# Mutating a nanobody against a PaaI family thioesterase

Our target is a bacterial PaaI family thioesterase.

Target sequence: MRLLYLGDGEASFEAFPSRKFYNPQQRTHGGYAAALLDSAMGCAIFSRLGKESNFGTIELKVNFVRGIFAETGRLTCTGKVIHFGRRIQTAEARIIDAAGKLYAHGSGTFMVYNE

Starting nanobody, numbered sequentially along the chain: QVQLVESGGGLVQAGDSLRLSCAASGRGVRLQAVAWFRQAPGKEREFVAAIVLLFEITYYADSVRGRFTISKDNAKNTVNLRMNSLKSEDTAIYYCAAARVFREEEVSQLGQYDYWGQGTQVTVSS

Here is the predicted structure of the unmutated complex.
Amino acid sequence: MRLLYLGDGEASFEAFPSRKFYNPQQRTHGGYAAALLDSAMGCAIFSRLGKESNFGTIELKVNFVRGIFAETGRLTCTGKVIHFGRRIQTAEARIIDAAGKLYAHGSGTFMVYNE
Amino acid sequence: QVQLVESGGGLVQAGDSLRLSCAASGRGVRLQAVAWFRQAPGKEREFVAAIVLLFEITYYADSVRGRFTISKDNAKNTVNLRMNSLKSEDTAIYYCAAARVFREEEVSQLGQYDYWGQGTQVTVSS
């Protein structure tokens, strides 16, 4: 997983799916896409916090659009802040490939524990 | 708005080590990355190293990889460049630079960085 962009409530990184993330049906577990989306949203929030703030995910909604396989190759996951309050933040994220195909997207709610 | 101040430069012998520090001051601006550039006499300013502050991800020019280490000191709130095994070719003015927005593909580009220090001289005698 490699950082591509960071700043002003947005973050992007690349990831490469592998078979170690497969479920018993021989495709990536839904948790893999969820983890990428959550990480992108969290990084986007961190870009505005600017310190090692303690915060966590309260709610995550994921829409799975296309199956992800090891052969899918490079994915770009981009997160963007929607609302940045003092205690509560919301963000959205998406996972696309090099051709621009959408694999998953979602939104989440986060909370800062120390200000 | 943001001031960057370098320190730690000086005259050393080839093979010596030296540590540069960059302190940032100012309010209202969140910095995402800090880098060191250097400029030898008669040459263009060139990239040395960078660190993404939040994740402490580091980048190095090939000419310094394995010899130089960029790091963040949270206690002193500085970014440091430790330079080991110095060569005469390392003689330059070293500049601290900082970016409000970080793009990995532009890490070595002057245009990535919004704020610049005045520079500190490093001279390595052979």

Every structure and outcome we discuss is a computed prediction, and none comes from an experiment.

## 1. L54D+R103I

On this prediction, L54D+R103I would make binding weaker, so the starting design remains the incumbent. In CDR2, Leu54 lies against the target's Leu6 and Phe46, while Asp54 keeps only Phe46. A charged carboxylate is probably a poor neighbor for that greasy surface. In CDR3, Ile103 meets target Tyr5 just as the arginine does.

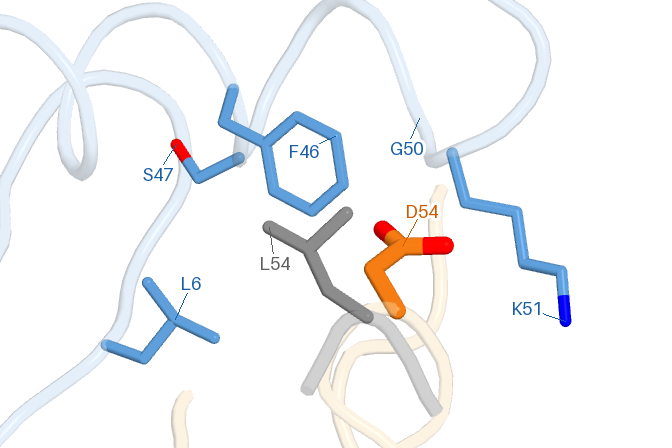
L54D near target Leu6 and Phe46, with the old side chain gray, the new one orange and the target's residues blue. Each close-up shows one of several predicted models, with close polar atoms joined by dashes; the text follows the consensus of the predictions, so the two can differ.

## 2. L54R+E104W

L54R+E104W yields a tighter predicted binder and becomes the incumbent. Arg54 gives up target Leu6 but keeps Phe46, and it reaches the backbone of Leu49 and Gly50 with hydrogen bonds. In CDR3, Trp104 trades a salt bridge with target Arg2 for packing against it, while keeping the backbone hydrogen bond to Leu4. Either mutation could account for the gain.

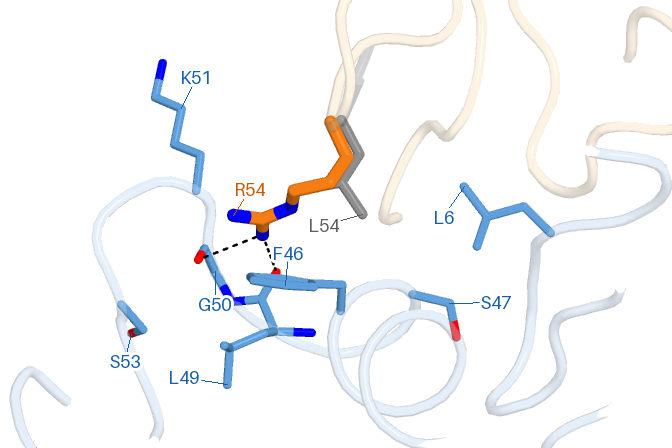
L54R with target Phe46, Leu49 and Gly50.

## 3. F55I+F102Y+W104S

With F55I+F102Y+W104S, computed binding comes out much weaker than for the incumbent. Phe55, in CDR2, touches the target's Leu6, Cys43 and Phe46, whereas Ile55 reaches only Leu3. Ser104 loses target Arg2. Tyr102, in CDR3, actually touches more of the target's strand than before, but that apparently cannot make up for losing two aromatic side chains.

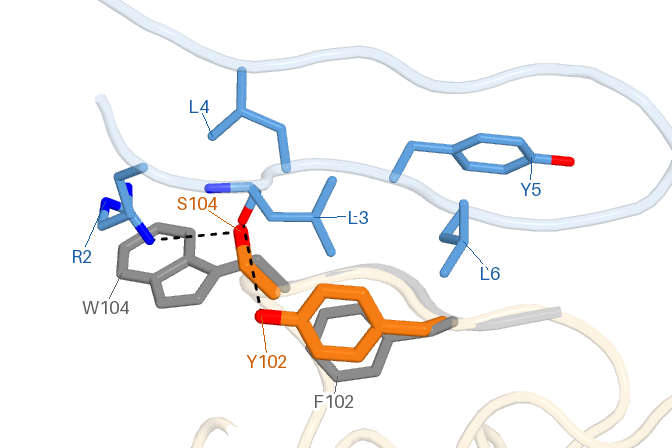
F102Y+W104S along the target strand from Arg2 to Leu6.

## 4. R30D+Q32G

The prediction is that R30D+Q32G would weaken binding greatly. In the incumbent, these CDR1 residues form hydrogen bonds to the target's backbone, Arg30 at Arg48 and Leu49, and Gln32 at Ser47. The mutant cannot be placed reliably. Plausibly, aspartate and glycine lack the side-chain donors this spot needs.

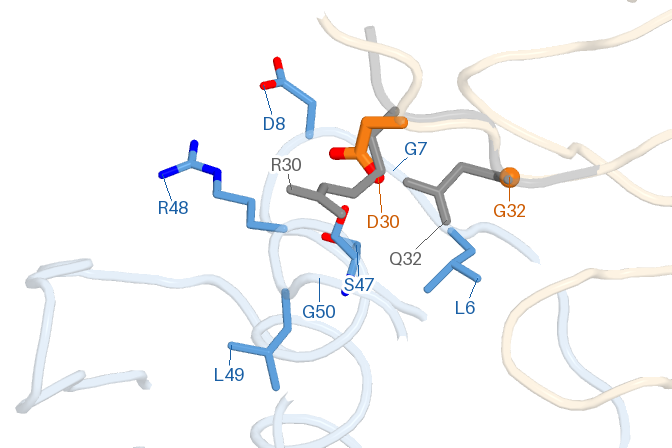
R30D+Q32G laid onto the incumbent's pose, near target Ser47, Arg48 and Leu49.

## 5. Q32K+V52M+F55P

Q32K+V52M+F55P gives a far looser binder in the model, with no dependable pose. It replaces the amide that bonds to target Ser47, enlarges the CDR2 valine beside target Leu3, and removes the Phe55 ring. Proline may also distort the loop, but we cannot separate these effects.

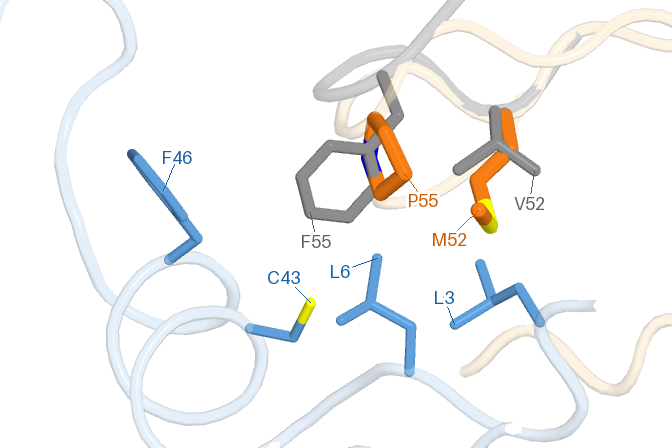
F55P+V52M laid onto the incumbent's pose, beside target Leu3, Leu6, Cys43 and Phe46.

## 6. F55I+V101K

With F55I+V101K, predicted binding falls well below the incumbent's. Ile55 only grazes target Leu3 and Phe46, and Lys101 in CDR3 keeps target Tyr5 but loses Gly7. Isoleucine has now left the phenylalanine's contacts unfilled twice, which suggests that being hydrophobic is not enough here.

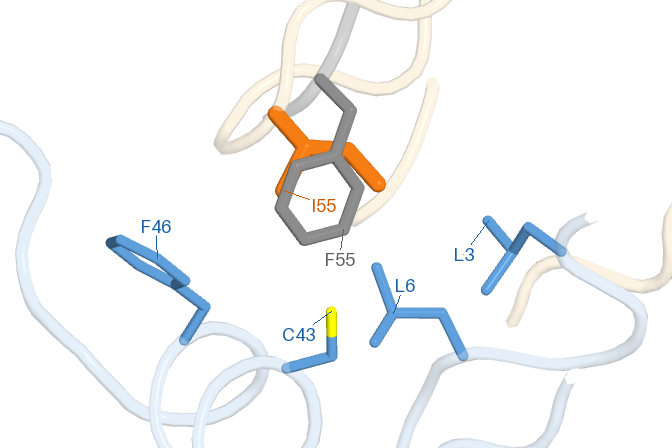
F55I among target Leu3, Leu6, Cys43 and Phe46.

## 7. F55W+R103W

As modelled, F55W+R103W would make binding much weaker, and no convincing complex emerges. Tryptophan may be too bulky for the space Phe55 occupies between the target's strand and helix. But a second tryptophan replaces Arg103 beside target Tyr5, so the cause stays uncertain.

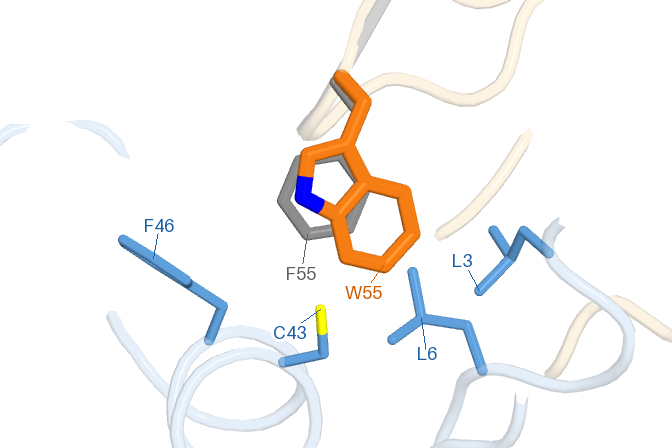
F55W laid onto the incumbent's pose, near target Leu6, Cys43 and Phe46.

## 8. R100S+F102L+W104Y

R100S+F102L+W104Y yields a much looser predicted binder, whose position on the target is unresolved. All three mutations sit in CDR3. Arg100 only brushes the target, but Phe102 and Trp104 make backbone hydrogen bonds to its Leu6 and Leu4. Changing their side chains together may unsettle that pairing.

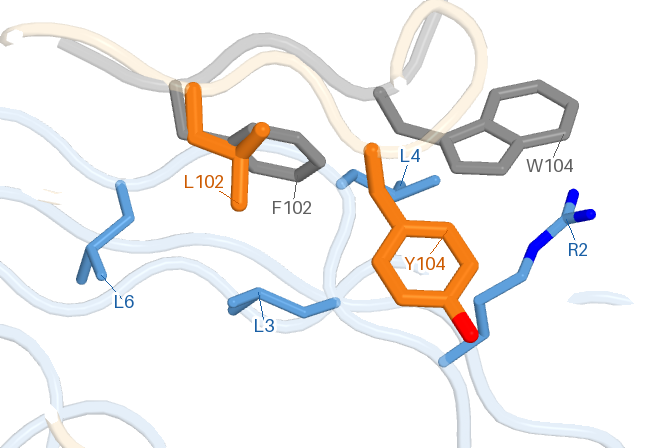
W104Y+F102L with target Arg2, Leu3, Leu4 and Leu6.

## 9. A33T+W104Y+Q109L

With A33T+W104Y+Q109L, modelled binding comes out stronger, and we have a new incumbent. Tyr104 keeps the tryptophan's contacts with target Arg2 and Leu4, so tyrosine alone is unlikely to explain design 8. Neither Thr33 in CDR1 nor Leu109 in CDR3 holds a lasting contact.

Elsewhere, Arg30 swaps its backbone hydrogen bonds for a salt bridge with target Asp8, and Arg54 adds a hydrogen bond to the target's backbone at Ser47. We cannot say which mutation drives this rearrangement.

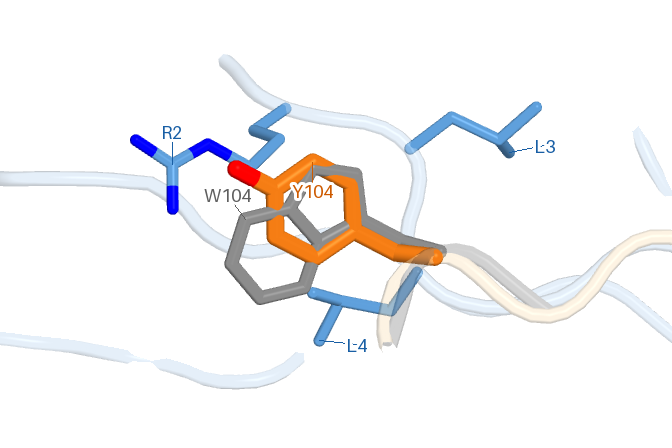
W104Y beside target Arg2, Leu3 and Leu4.

## 10. T33A+R54L+Y104E

On this prediction, T33A+R54L+Y104E would make binding far weaker. These reversions leave only Leu109 different from the start. Leu54 regains target Leu6 but cannot make the arginine's hydrogen bonds to Phe46, Ser47 and Leu49. Glu104 restores its salt bridge with target Arg2, while Arg30 loses its own with Asp8. Together, the three replaced residues appear to carry much of our progress.

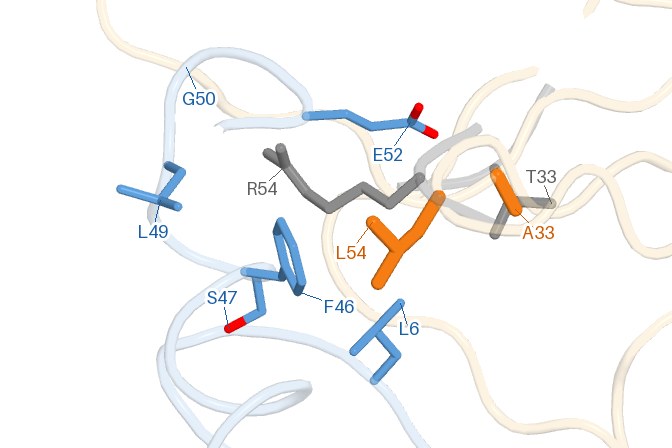
R54L+T33A with target Leu6, Phe46, Ser47 and Leu49.

## 11. V52T+F55H

V52T+F55H produces a much looser binder in the calculation, without a trustworthy pose. Val52 has little contact by now, while Phe55 nestles among target Leu3, Leu6, Cys43 and Phe46. Histidine keeps a ring, but a smaller, polar one, which probably suits that hydrophobic patch poorly.

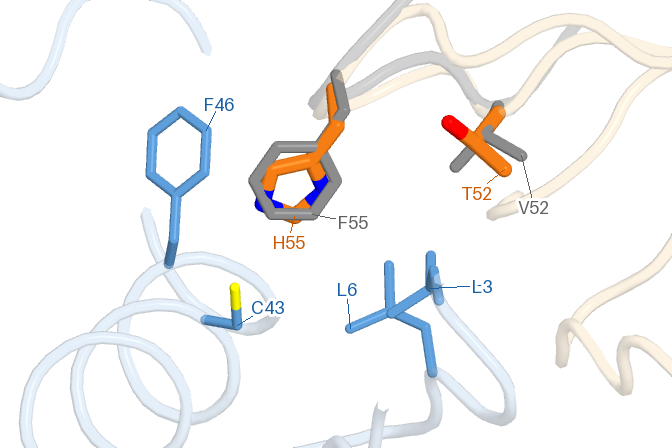
F55H+V52T laid onto the incumbent's pose, near target Leu3, Leu6, Cys43 and Phe46.

## 12. G28T+V29I+V101T

With G28T+V29I+V101T, binding is predicted to be stronger, so this becomes the incumbent. In CDR1, Thr28 makes no sustained contact, and Ile29 just skims the target from Arg48 to Gly50. Thr101 keeps target Tyr5 and loses Gly7. These contacts do not explain the gain, though replacing a flexible glycine might steady CDR1.

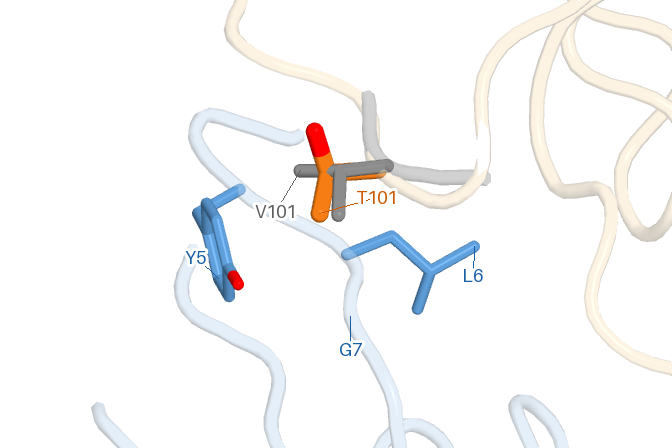
V101T next to target Tyr5, Leu6 and Gly7.

## 13. F55Y+R100W+R103Y

F55Y+R100W+R103Y would, by this prediction, weaken binding sharply. Yet Tyr55 keeps target Leu6, Cys43 and Phe46, losing only Leu3. Trp100 stays peripheral, and Tyr103 still meets target Tyr5. The cost might come from putting a hydroxyl into a greasy patch, or from the binder's Arg30 now sitting near the like charge of target Arg48.

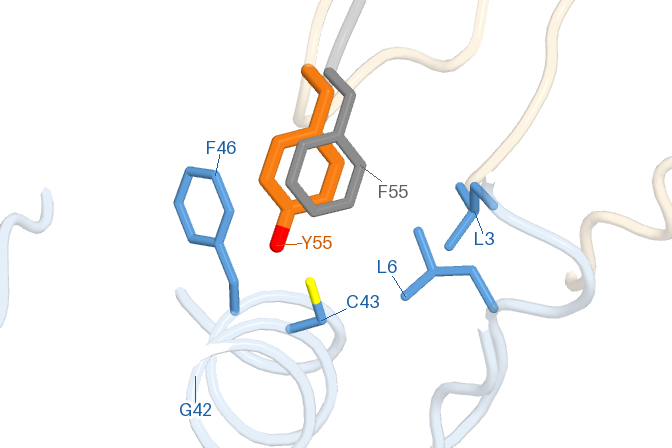
F55Y among target Leu3, Leu6, Cys43 and Phe46.

## 14. I29E+I57R+R100L

I29E+I57R+R100L yields a looser predicted binder than the incumbent. Glu29 loses the isoleucine's light contact, and Leu100 remains marginal. In CDR2, Arg57 still touches target Leu3, but brings a charge to a hydrophobic partner. Tyr104 also loses a hydrogen bond to target Arg2. Several small costs may be adding up.

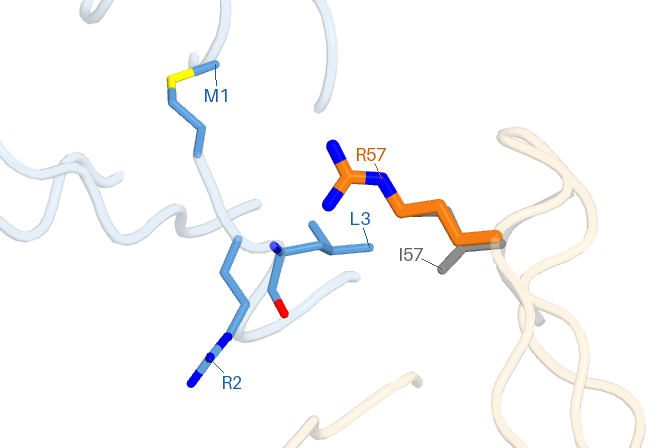
I57R beside target Met1, Arg2 and Leu3.

## 15. R30K+R54S+F102A

With R30K+R54S+F102A, computed binding comes out far weaker, and the model finds no reliable placement. Lysine could in principle keep the salt bridge to target Asp8. Serine, though, is probably too short for Arg54's hydrogen bonds, and alanine removes the ring that covers target Leu3, Leu4 and Tyr5.

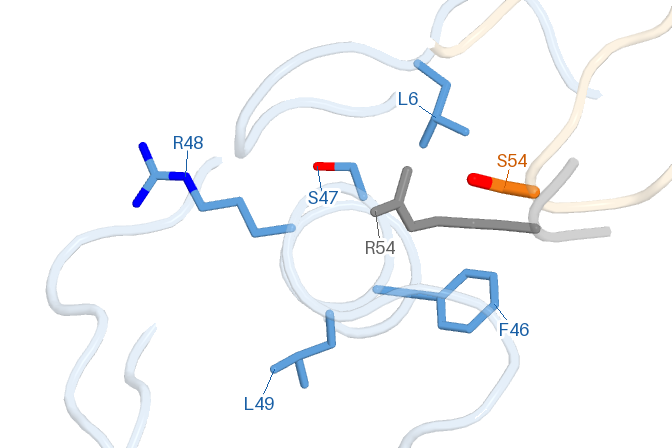
R54S near target Phe46, Ser47 and Leu49.

## 16. F55Y+T101P

On this prediction, F55Y+T101P would make binding much weaker, again leaving the pose uncertain. The Tyr55 hydroxyl is a suspect once more. So is proline, which replaces the threonine against target Tyr5 and may bend CDR3 right beside its backbone pairing with the target.

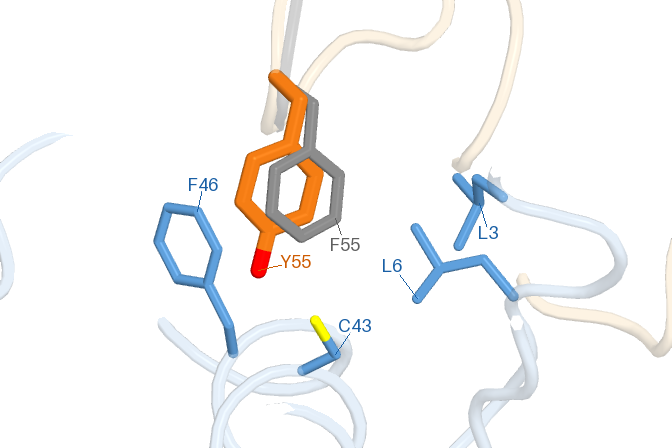
F55Y laid onto the incumbent's pose, near target Leu3, Leu6, Cys43 and Phe46.

## What this target wants

Design 12 is our best overall, with a confidently modelled interface and much stronger predicted binding than the start. It carries G28T+V29I+A33T+L54R+V101T+E104Y+Q109L.

Final sequence: QVQLVESGGGLVQAGDSLRLSCAASGRTIRLQTVAWFRQAPGKEREFVAAIVLRFEITYYADSVRGRFTISKDNAKNTVNLRMNSLKSEDTAIYYCAAARTFRYEEVSLLGQYDYWGQGTQVTVSS

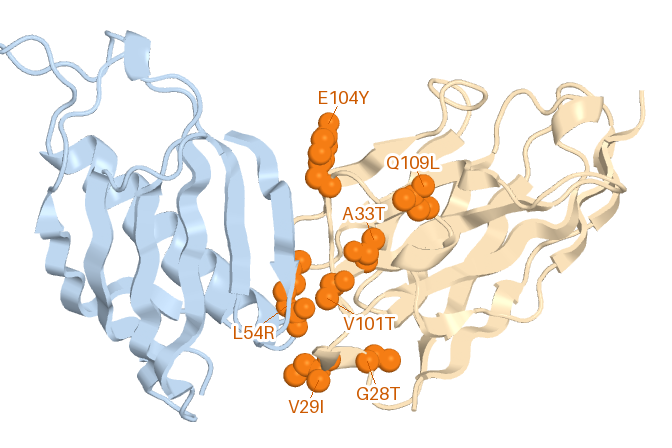
The whole final complex, with the target pale blue, the binder pale orange and the side chains that differ from the start as orange spheres.

Mutations always come in groups here, so lessons about single positions are inferences. Along the target's N-terminal strand, the predictions favor backbone pairing through binder positions 102 and 104, with aromatic side chains on both: phenylalanine over Leu3, Leu4 and Tyr5, and tyrosine or tryptophan against Arg2. Thr101 and Arg103 add contact with target Tyr5.

In CDR2, they favor phenylalanine at 55, against the target's Leu3, Leu6, Cys43 and Phe46, with hydrophobic Ile57 also meeting Leu3. Around the end of the target's helix, they favor long hydrogen-bond donors: the binder's Arg54 and Gln32 for the backbone, and its Arg30 for nearby Asp8.

Above all, avoid replacing Phe55, since every design that does so has much weaker predicted binding. The predictions also discourage short or acidic side chains at binder positions 30, 54 and 104, and the loss of the ring at 102.